# Mutating a minibinder against dihydrofolate reductase

The target is a bacterial dihydrofolate reductase.

Target sequence: MRKISVIAAMSKNNVIGIDNTLPWHISDDLKRFKKLTINHPIIMGRKTFDSIGKPLKDRQNIVISRNRDLTINGVTIVNSLEEAINITSDQPNIFIIGGEQIYEMAMPIATHLYLTEVSLFIDGDAFFPKYRKDEWVVAESVPGKTVDNIDYCFVDLIKKTTRL

Starting binder sequence: MTLLELLKLFKEEMKEEEDPASELFDFIYEKLIDSGESPENVKKVKEQLMKFMKASGLYNGLGDAEEDFAKIDEKIKKLEEEEQ

Co-folded model of the target and the binder:
Amino acid sequence: MRKISVIAAMSKNNVIGIDNTLPWHISDDLKRFKKLTINHPIIMGRKTFDSIGKPLKDRQNIVISRNRDLTINGVTIVNSLEEAINITSDQPNIFIIGGEQIYEMAMPIATHLYLTEVSLFIDGDAFFPKYRKDEWVVAESVPGKTVDNIDYCFVDLIKKTTRL
Amino acid sequence: MTLLELLKLFKEEMKEEEDPASELFDFIYEKLIDSGESPENVKKVKEQLMKFMKASGLYNGLGDAEEDFAKIDEKIKKLEEEEQ
Repeated sequence: MRKISVIAAMSKNNVIGIDNTLPWHISDDLKRFKKLTINHPIIMGRKTFDSIGKPLKDRQNIVISRNRDLTINGVTIVNSLEEAINITSDQPNIFIIGGEQIYEMAMPIATHLYLTEVSLFIDGDAFFPKYRKDEWVVAESVPGKTVDNIDYCFVDLIKKTTRL
Repeated sequence: MTLLELLKLFKEEMKEEEDPASELFDFIYEKLIDSGESPENVKKVKEQLMKFMKASGLYNGLGDAEEDFAKIDEKIKKLEEEEQ
């Protein structure tokens, strides 16, 4: 079964953004994101793409947009998450990288979560969706601390199989 | 220490770094702490740095080394012009 992976960083109160930016900087999270996603398709909403500003190198950049006339050099435009999943059906691993609405649509079909849990409480405007933690197994948990003393944890989760 | 001085120091000491965007914040913050700067100045420079990184796209850590250093060079030039 191929991996449909969600990668996200969030505060203790599940904030993933304030005005399309992050209120923290975690060097090891940036390195982890690159290492995990390089050479795999990345799927994102239009707002997330606009925040990045250009296609990421060495990855198929797939942007979900309902604008049928949208073309961006170096980017594959699809009209839905279902279309993104279908056109990448030959890929062993794909990454959903946000934002909020895209995460919400992805959670029912996600097989893996690569989360960064940041020990901050943030008054934000975008949130990671609630999910049933009893449906997931923690495969790895790696605590860390930034140079400016923000605690965080990388948590890798795998979806439980209902048959076993 | 000012953001300008710290960016120049980063460029000199980290010229061989393959992922400058992921190292920049930690480098500058550590230099500020090691130099004994006041908490008020550390906060000021940290905010200036975060603003620069967000505006340039370095915040996301998603460029390559050449792109990252080009953005740092542009900021250095802009800050030098502001000192005129």

Every structure and binding effect described here comes from computation, not measurement.

## 1. E30D/K46Q/L62I/G63Y

In the starting binder, E30 rests on target V147, K46 forms a salt bridge with target D148, L62 lies against target F33, I52 and L56, and G63 grazes target K34. The E30D/K46Q/L62I/G63Y variant roughly keeps its predicted affinity.

D30 and Q46 hardly reach their partners and I62 leaves target F33, while Y63 meets target K54. Gains may offset losses, or the lost contacts may matter little. The starting binder remains the working design.

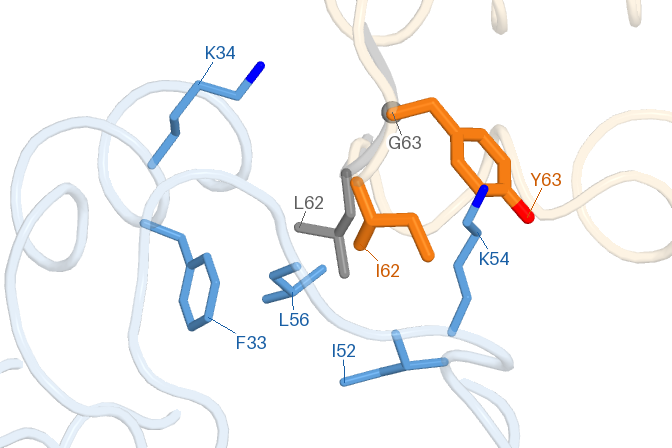
L62I and G63Y beside target F33, K34, I52, K54 and L56, with old side chains gray, new ones orange and target residues blue. Each close-up shows one of several predicted models, with close polar atoms joined by dashes; the text goes by what most predictions agree on, which may be fewer bonds.

## 2. S22F

Binder S22, in helix 2, touches target L30 and K31 and makes a backbone hydrogen bond to target S27. Following S22F, predicted affinity increases relative to the working design.

The phenylalanine keeps these contacts and adds target K34. Its ring probably buries the leucine and the hydrocarbon stems of the lysines, outweighing losses elsewhere, such as binder D19's salt bridge to target K34. S22F is carried forward.

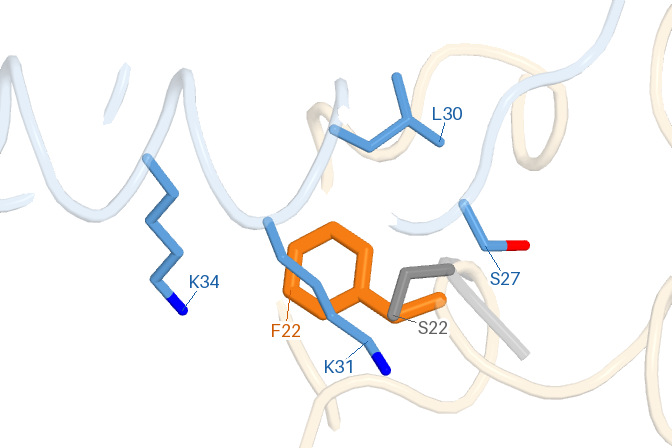
S22F with target S27, L30, K31 and K34.

## 3. E18L/F22W/E23N/G63A

Binder F22 covers the target's L30, K31 and K34 patch, and E23 forms a salt bridge with that K31. In the binder's loops, E18 has no steady partner and G63 skims target K54. Benchmarked against the working design, E18L/F22W/E23N/G63A ranks far lower for predicted binding.

W22 retains the old ring's contacts, but N23 loses the salt bridge and binder L62 leaves target I52. The missing charge pair is a plausible cause, though it is not isolated.

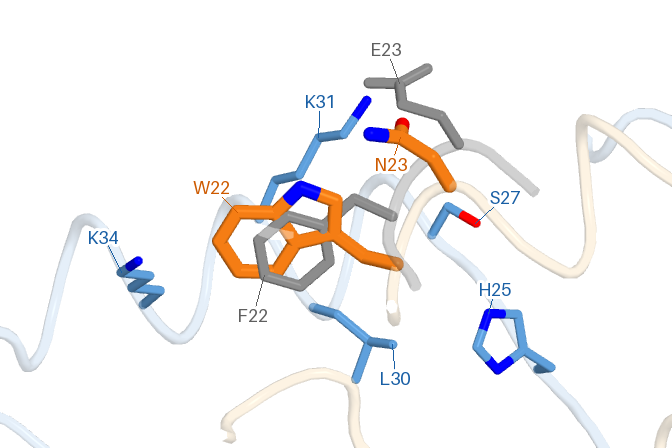
F22W and E23N near target H25, S27, L30, K31 and K34.

## 4. E18W/F22E/D26Y/N60M

Besides binder E18 and F22, this mutant changes D26, which hydrogen-bonds to target S27 and touches target V147, and N60, which brushes target L30. Predicted affinity turns out far lower.

The binder cannot be placed reliably, so its new contacts are unknown. Putting a charge on the nonpolar part of the patch and removing the aspartate's hydrogen bond could both contribute.

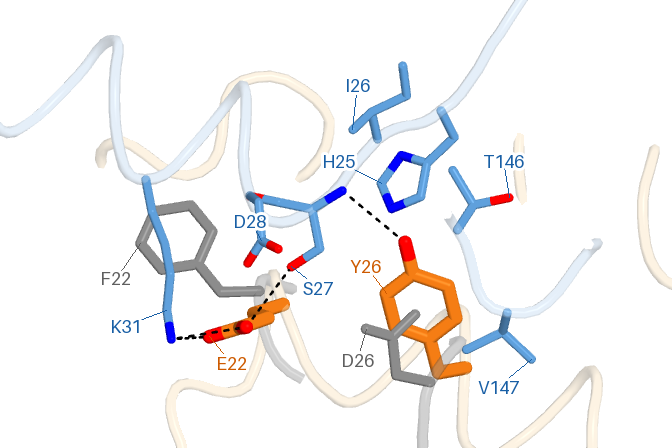
F22E and D26Y with target H25, S27, D28, K31 and V147.

## 5. E30K

E30K reverses the charge of a helix 2 residue that leans on target V147. The binder bearing it is predicted to perform much like the working design.

K30 makes the same contact, suggesting that the side chain's stem does the packing and its charge matters little. The mutation is not kept.

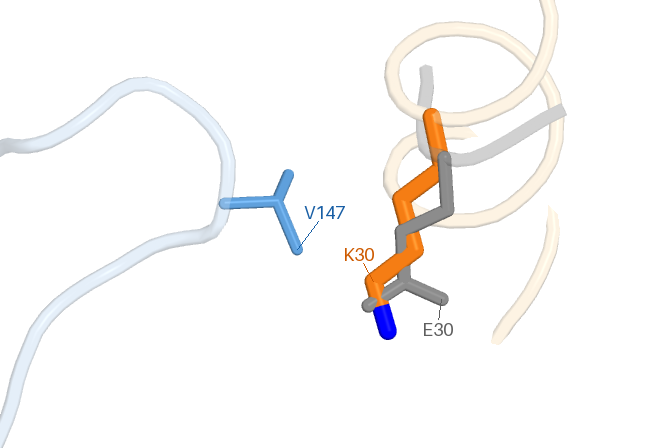
E30K beside target V147.

## 6. A21I/F25I

Binder A21 lightly touches target H25 and L30, while F25 sits against target H25, V147 and D148. The A21I/F25I variant loses predicted affinity.

I25 retains only target H25, and I21 adds no packing. New salt bridges from binder E18 and D19 to target K34 do not rescue the mutant. Isoleucine probably lacks the ring's reach at position 25, although A21I may share the blame.

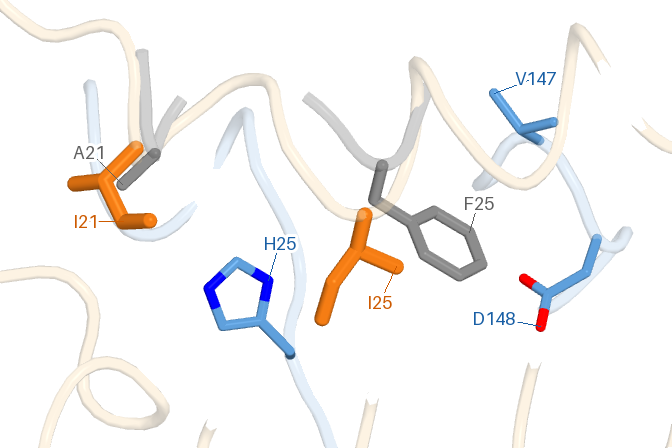
F25I and A21I with target H25, V147 and D148.

## 7. G61I

Binder G61, in a loop, only just reaches target L30. Following G61I, computed affinity stays near that of the working design.

I61 nestles against target L30, F33 and L56, and binder D19 regains its salt bridge to target K34. These contacts do not explain the lack of improvement, and the working design keeps its glycine.

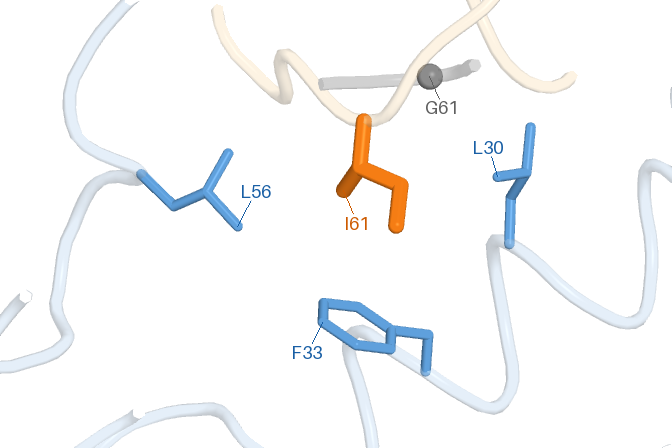
G61I beside target L30, F33 and L56.

## 8. F22Y/M53A

This mutant adds a hydroxyl to binder F22, on the patch around target L30, and trims M53 in helix 3, which grazes target H25. Against the working design, it ranks lower for predicted binding.

Y22 keeps the target lysines but leaves L30, and binder F25 loses target V147 and D148. The hydroxyl may suit the patch poorly and shift helix 2, but M53A's effect cannot be separated.

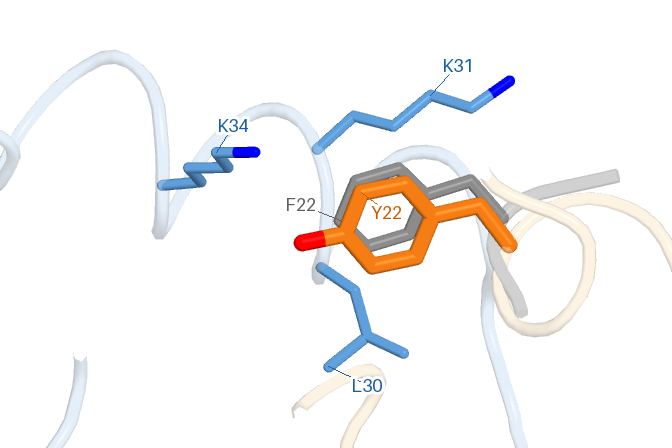
F22Y with target L30, K31 and K34.

## 9. A21G/F22I

Here binder A21, at the edge of target H25 and L30, loses its methyl group, and F22, on target L30, K31 and K34, becomes aliphatic. Modelled affinity turns out higher.

I22 lies against target S27, L30 and K31, without the backbone hydrogen bond, while binder D19 now packs and pairs with target K34. Isoleucine seems to preserve the nonpolar cover, and glycine may let the helix settle differently. Both mutations enter the working design.

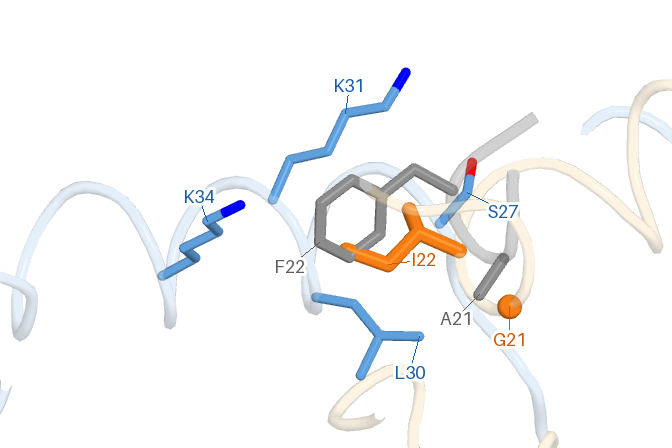
F22I and A21G near target S27, L30, K31 and K34.

## 10. E18D/I22D/D26L/Y29F

Binder E18 remains unpartnered, I22 meets target S27, L30 and K31, D26 bonds to target S27, and Y29 rests on target V147 and D148. The binder bearing E18D/I22D/D26L/Y29F is predicted to fall far short of the working design.

No dependable bound arrangement emerges. As in mutant 4, an acid at position 22 accompanies the loss of D26, and either could be responsible.

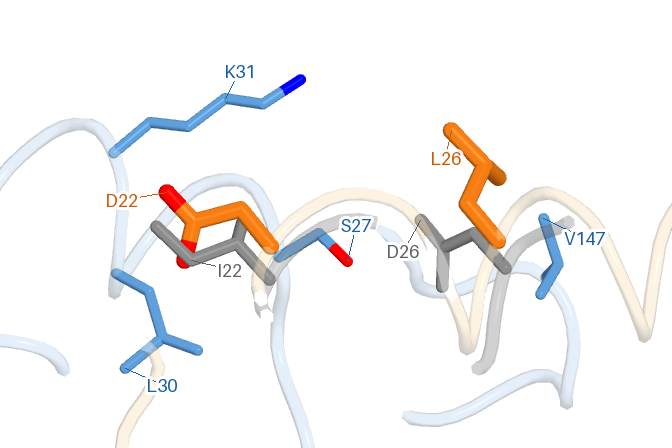
I22D and D26L with target S27, L30, K31 and V147.

## 11. E18Q/I22F/F25M/D26E

This mutant alters the free binder E18, restores phenylalanine over target L30, replaces the F25 ring on target H25, V147 and D148, and lengthens D26, the partner of target S27. The variant loses a great deal of predicted affinity.

F22 recovers its earlier contacts, but M25 holds only target H25, and E26 touches target S27 without hydrogen-bonding. Since F22 serves well in mutant 2, positions 25 and 26 are the likelier causes.

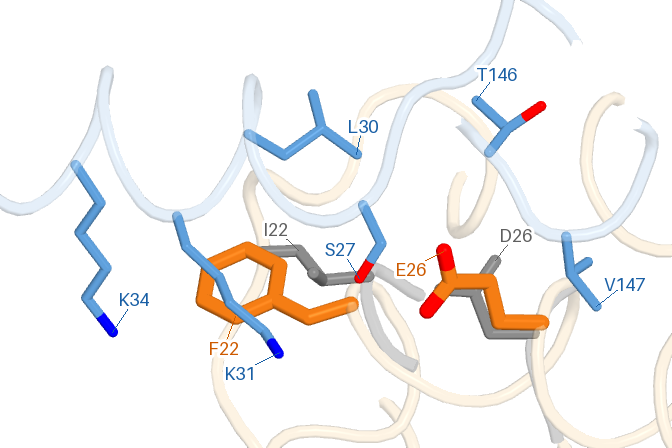
I22F and D26E beside target S27, L30, K31, K34, T146 and V147.

## 12. E18A/I22V/E23N/E30D

These mutations shorten the unpartnered binder E18, I22 on the target L30 patch, E23 opposite target K31, and E30 on target V147. Relative to the working design, predicted affinity decreases.

V22 keeps isoleucine's partners, N23 trades the salt bridge for a hydrogen bond, and D30 scarcely reaches the target. E30D also occurs in the neutral mutant 1, whereas E23N recurs from mutant 3, so suspicion falls on the lost charge pair, perhaps with the smaller valine.

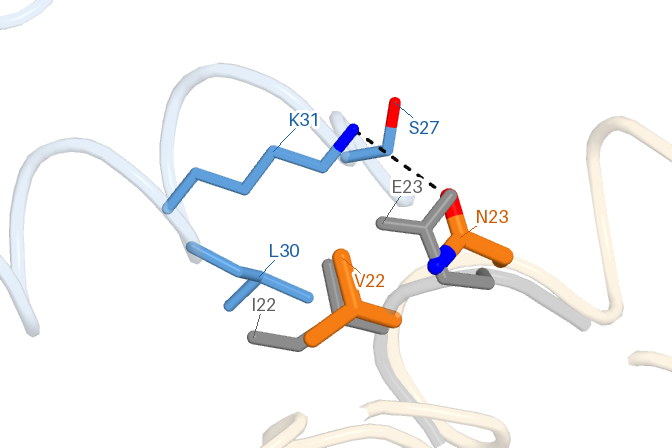
I22V and E23N with target S27, L30 and K31.

## 13. I22F/F25Y/K54Q/L62E

Binder I22 sits on target S27, L30 and K31, and F25 on target H25, V147 and D148. The binder's K54 brushes target L22, and its L62 lies on target F33, I52 and L56. Benchmarked against the working design, I22F/F25Y/K54Q/L62E ranks higher for predicted binding.

F22 again reaches target K34, Y25 keeps target H25 while hydrogen-bonding to target D148, and Q54 meets target T21. E62 leaves the hydrophobic cluster to lie on target K34 and form a salt bridge with target R59. The new polar pairs plausibly outweigh the loss of binder D19's salt bridge and the approach of binder K71 to the like-charged target K54. No single mutation can be credited, and all four are carried forward.

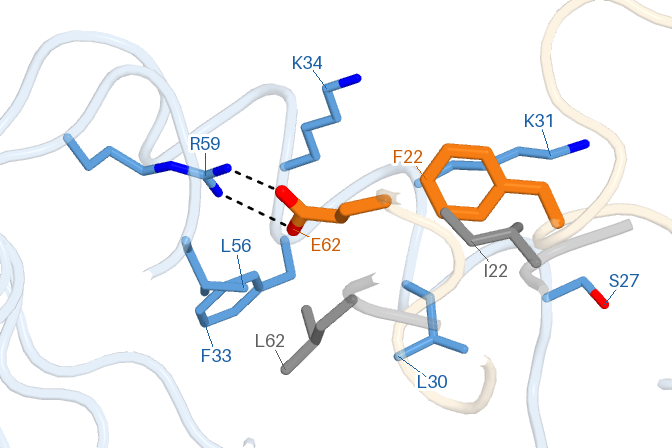
I22F and L62E with target S27, L30, K31, F33, K34, L56 and R59.

## 14. F22Q

F22Q puts a polar amide in place of the binder ring covering target L30, K31 and K34. Predicted affinity turns out lower.

Q22 retains only target K31 and loses the backbone hydrogen bond to target S27. This isolated change supports the inference that the patch prefers a hydrophobic partner.

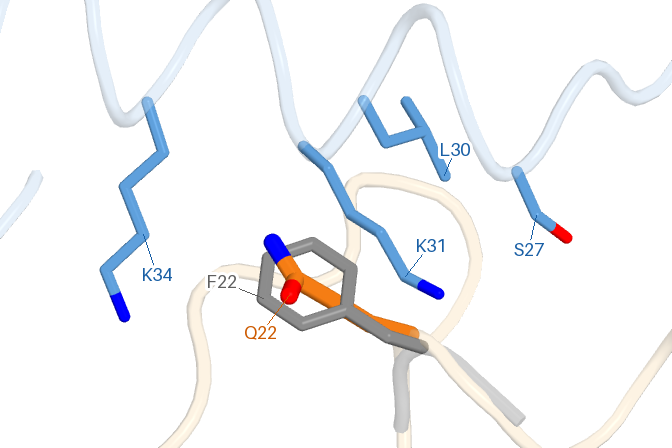
F22Q beside target S27, L30, K31 and K34.

## 15. F22Y/Y25F/D26E/Q54N

Binder F22 covers the same patch, Y25 and D26 hydrogen-bond to target D148 and S27 respectively, and Q54 touches target T21. The binder bearing F22Y/Y25F/D26E/Q54N is predicted to underperform the working design by a wide margin.

Both side-chain hydrogen bonds disappear and Y22 loses target K34, although N54 gains a bond to the backbone of target L22. Even conservative mutations probably cost much when they disturb polar geometry, and these are not kept.

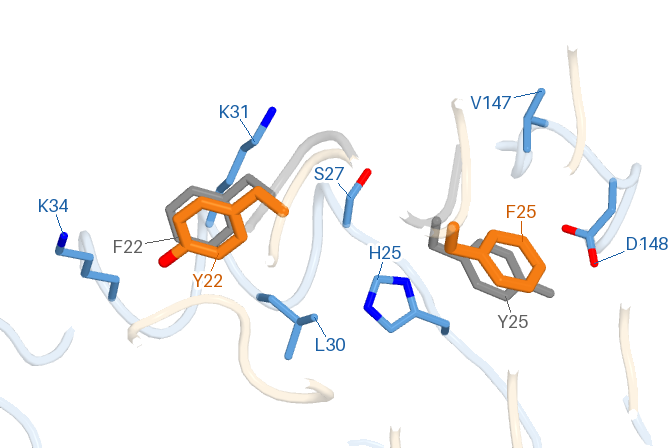
F22Y and Y25F with target H25, S27, L30, K31, K34, V147 and D148.

## What the target wants from a binder

The best design is mutant 13, which carries A21G/S22F/F25Y/K54Q/L62E relative to the start and is predicted to bind far better.

Final sequence: MTLLELLKLFKEEMKEEEDPGFELYDFIYEKLIDSGESPENVKKVKEQLMKFMQASGLYNGEGDAEEDFAKIDEKIKKLEEEEQ

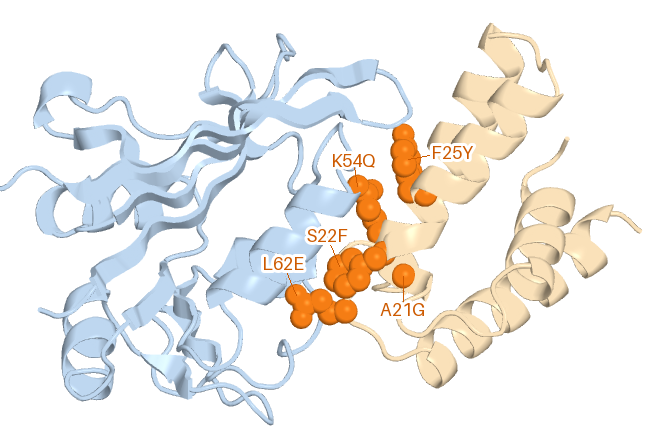
The final complex, with the target pale blue, the binder pale orange and side chains that differ from the start as orange spheres.

The predictions favor an interface built on binder helix 2. Position 22 does best with phenylalanine, or isoleucine alongside G21, against target L30 and K31. Position 25 suits an aromatic ring on target H25, with tyrosine adding a hydrogen bond to target D148. The predictions also favor keeping binder E23 opposite target K31 and D26 opposite target S27. Every mutant that replaces D26 fares far worse, though none changes it alone.

Beyond that helix, binder Y59 holds the target loop around W24 and H25 but is never varied, and E62 pairs with target R59 as part of a favorable combination. Reversing the charge at binder position 30 or adding hydrophobic bulk at 61 makes little predicted difference. The changes to avoid in the binder, most of them seen only in combination, are polar or acidic residues at 22, loss of the charge at 23, nonaromatic residues at 25, and replacement of D26, even by glutamate.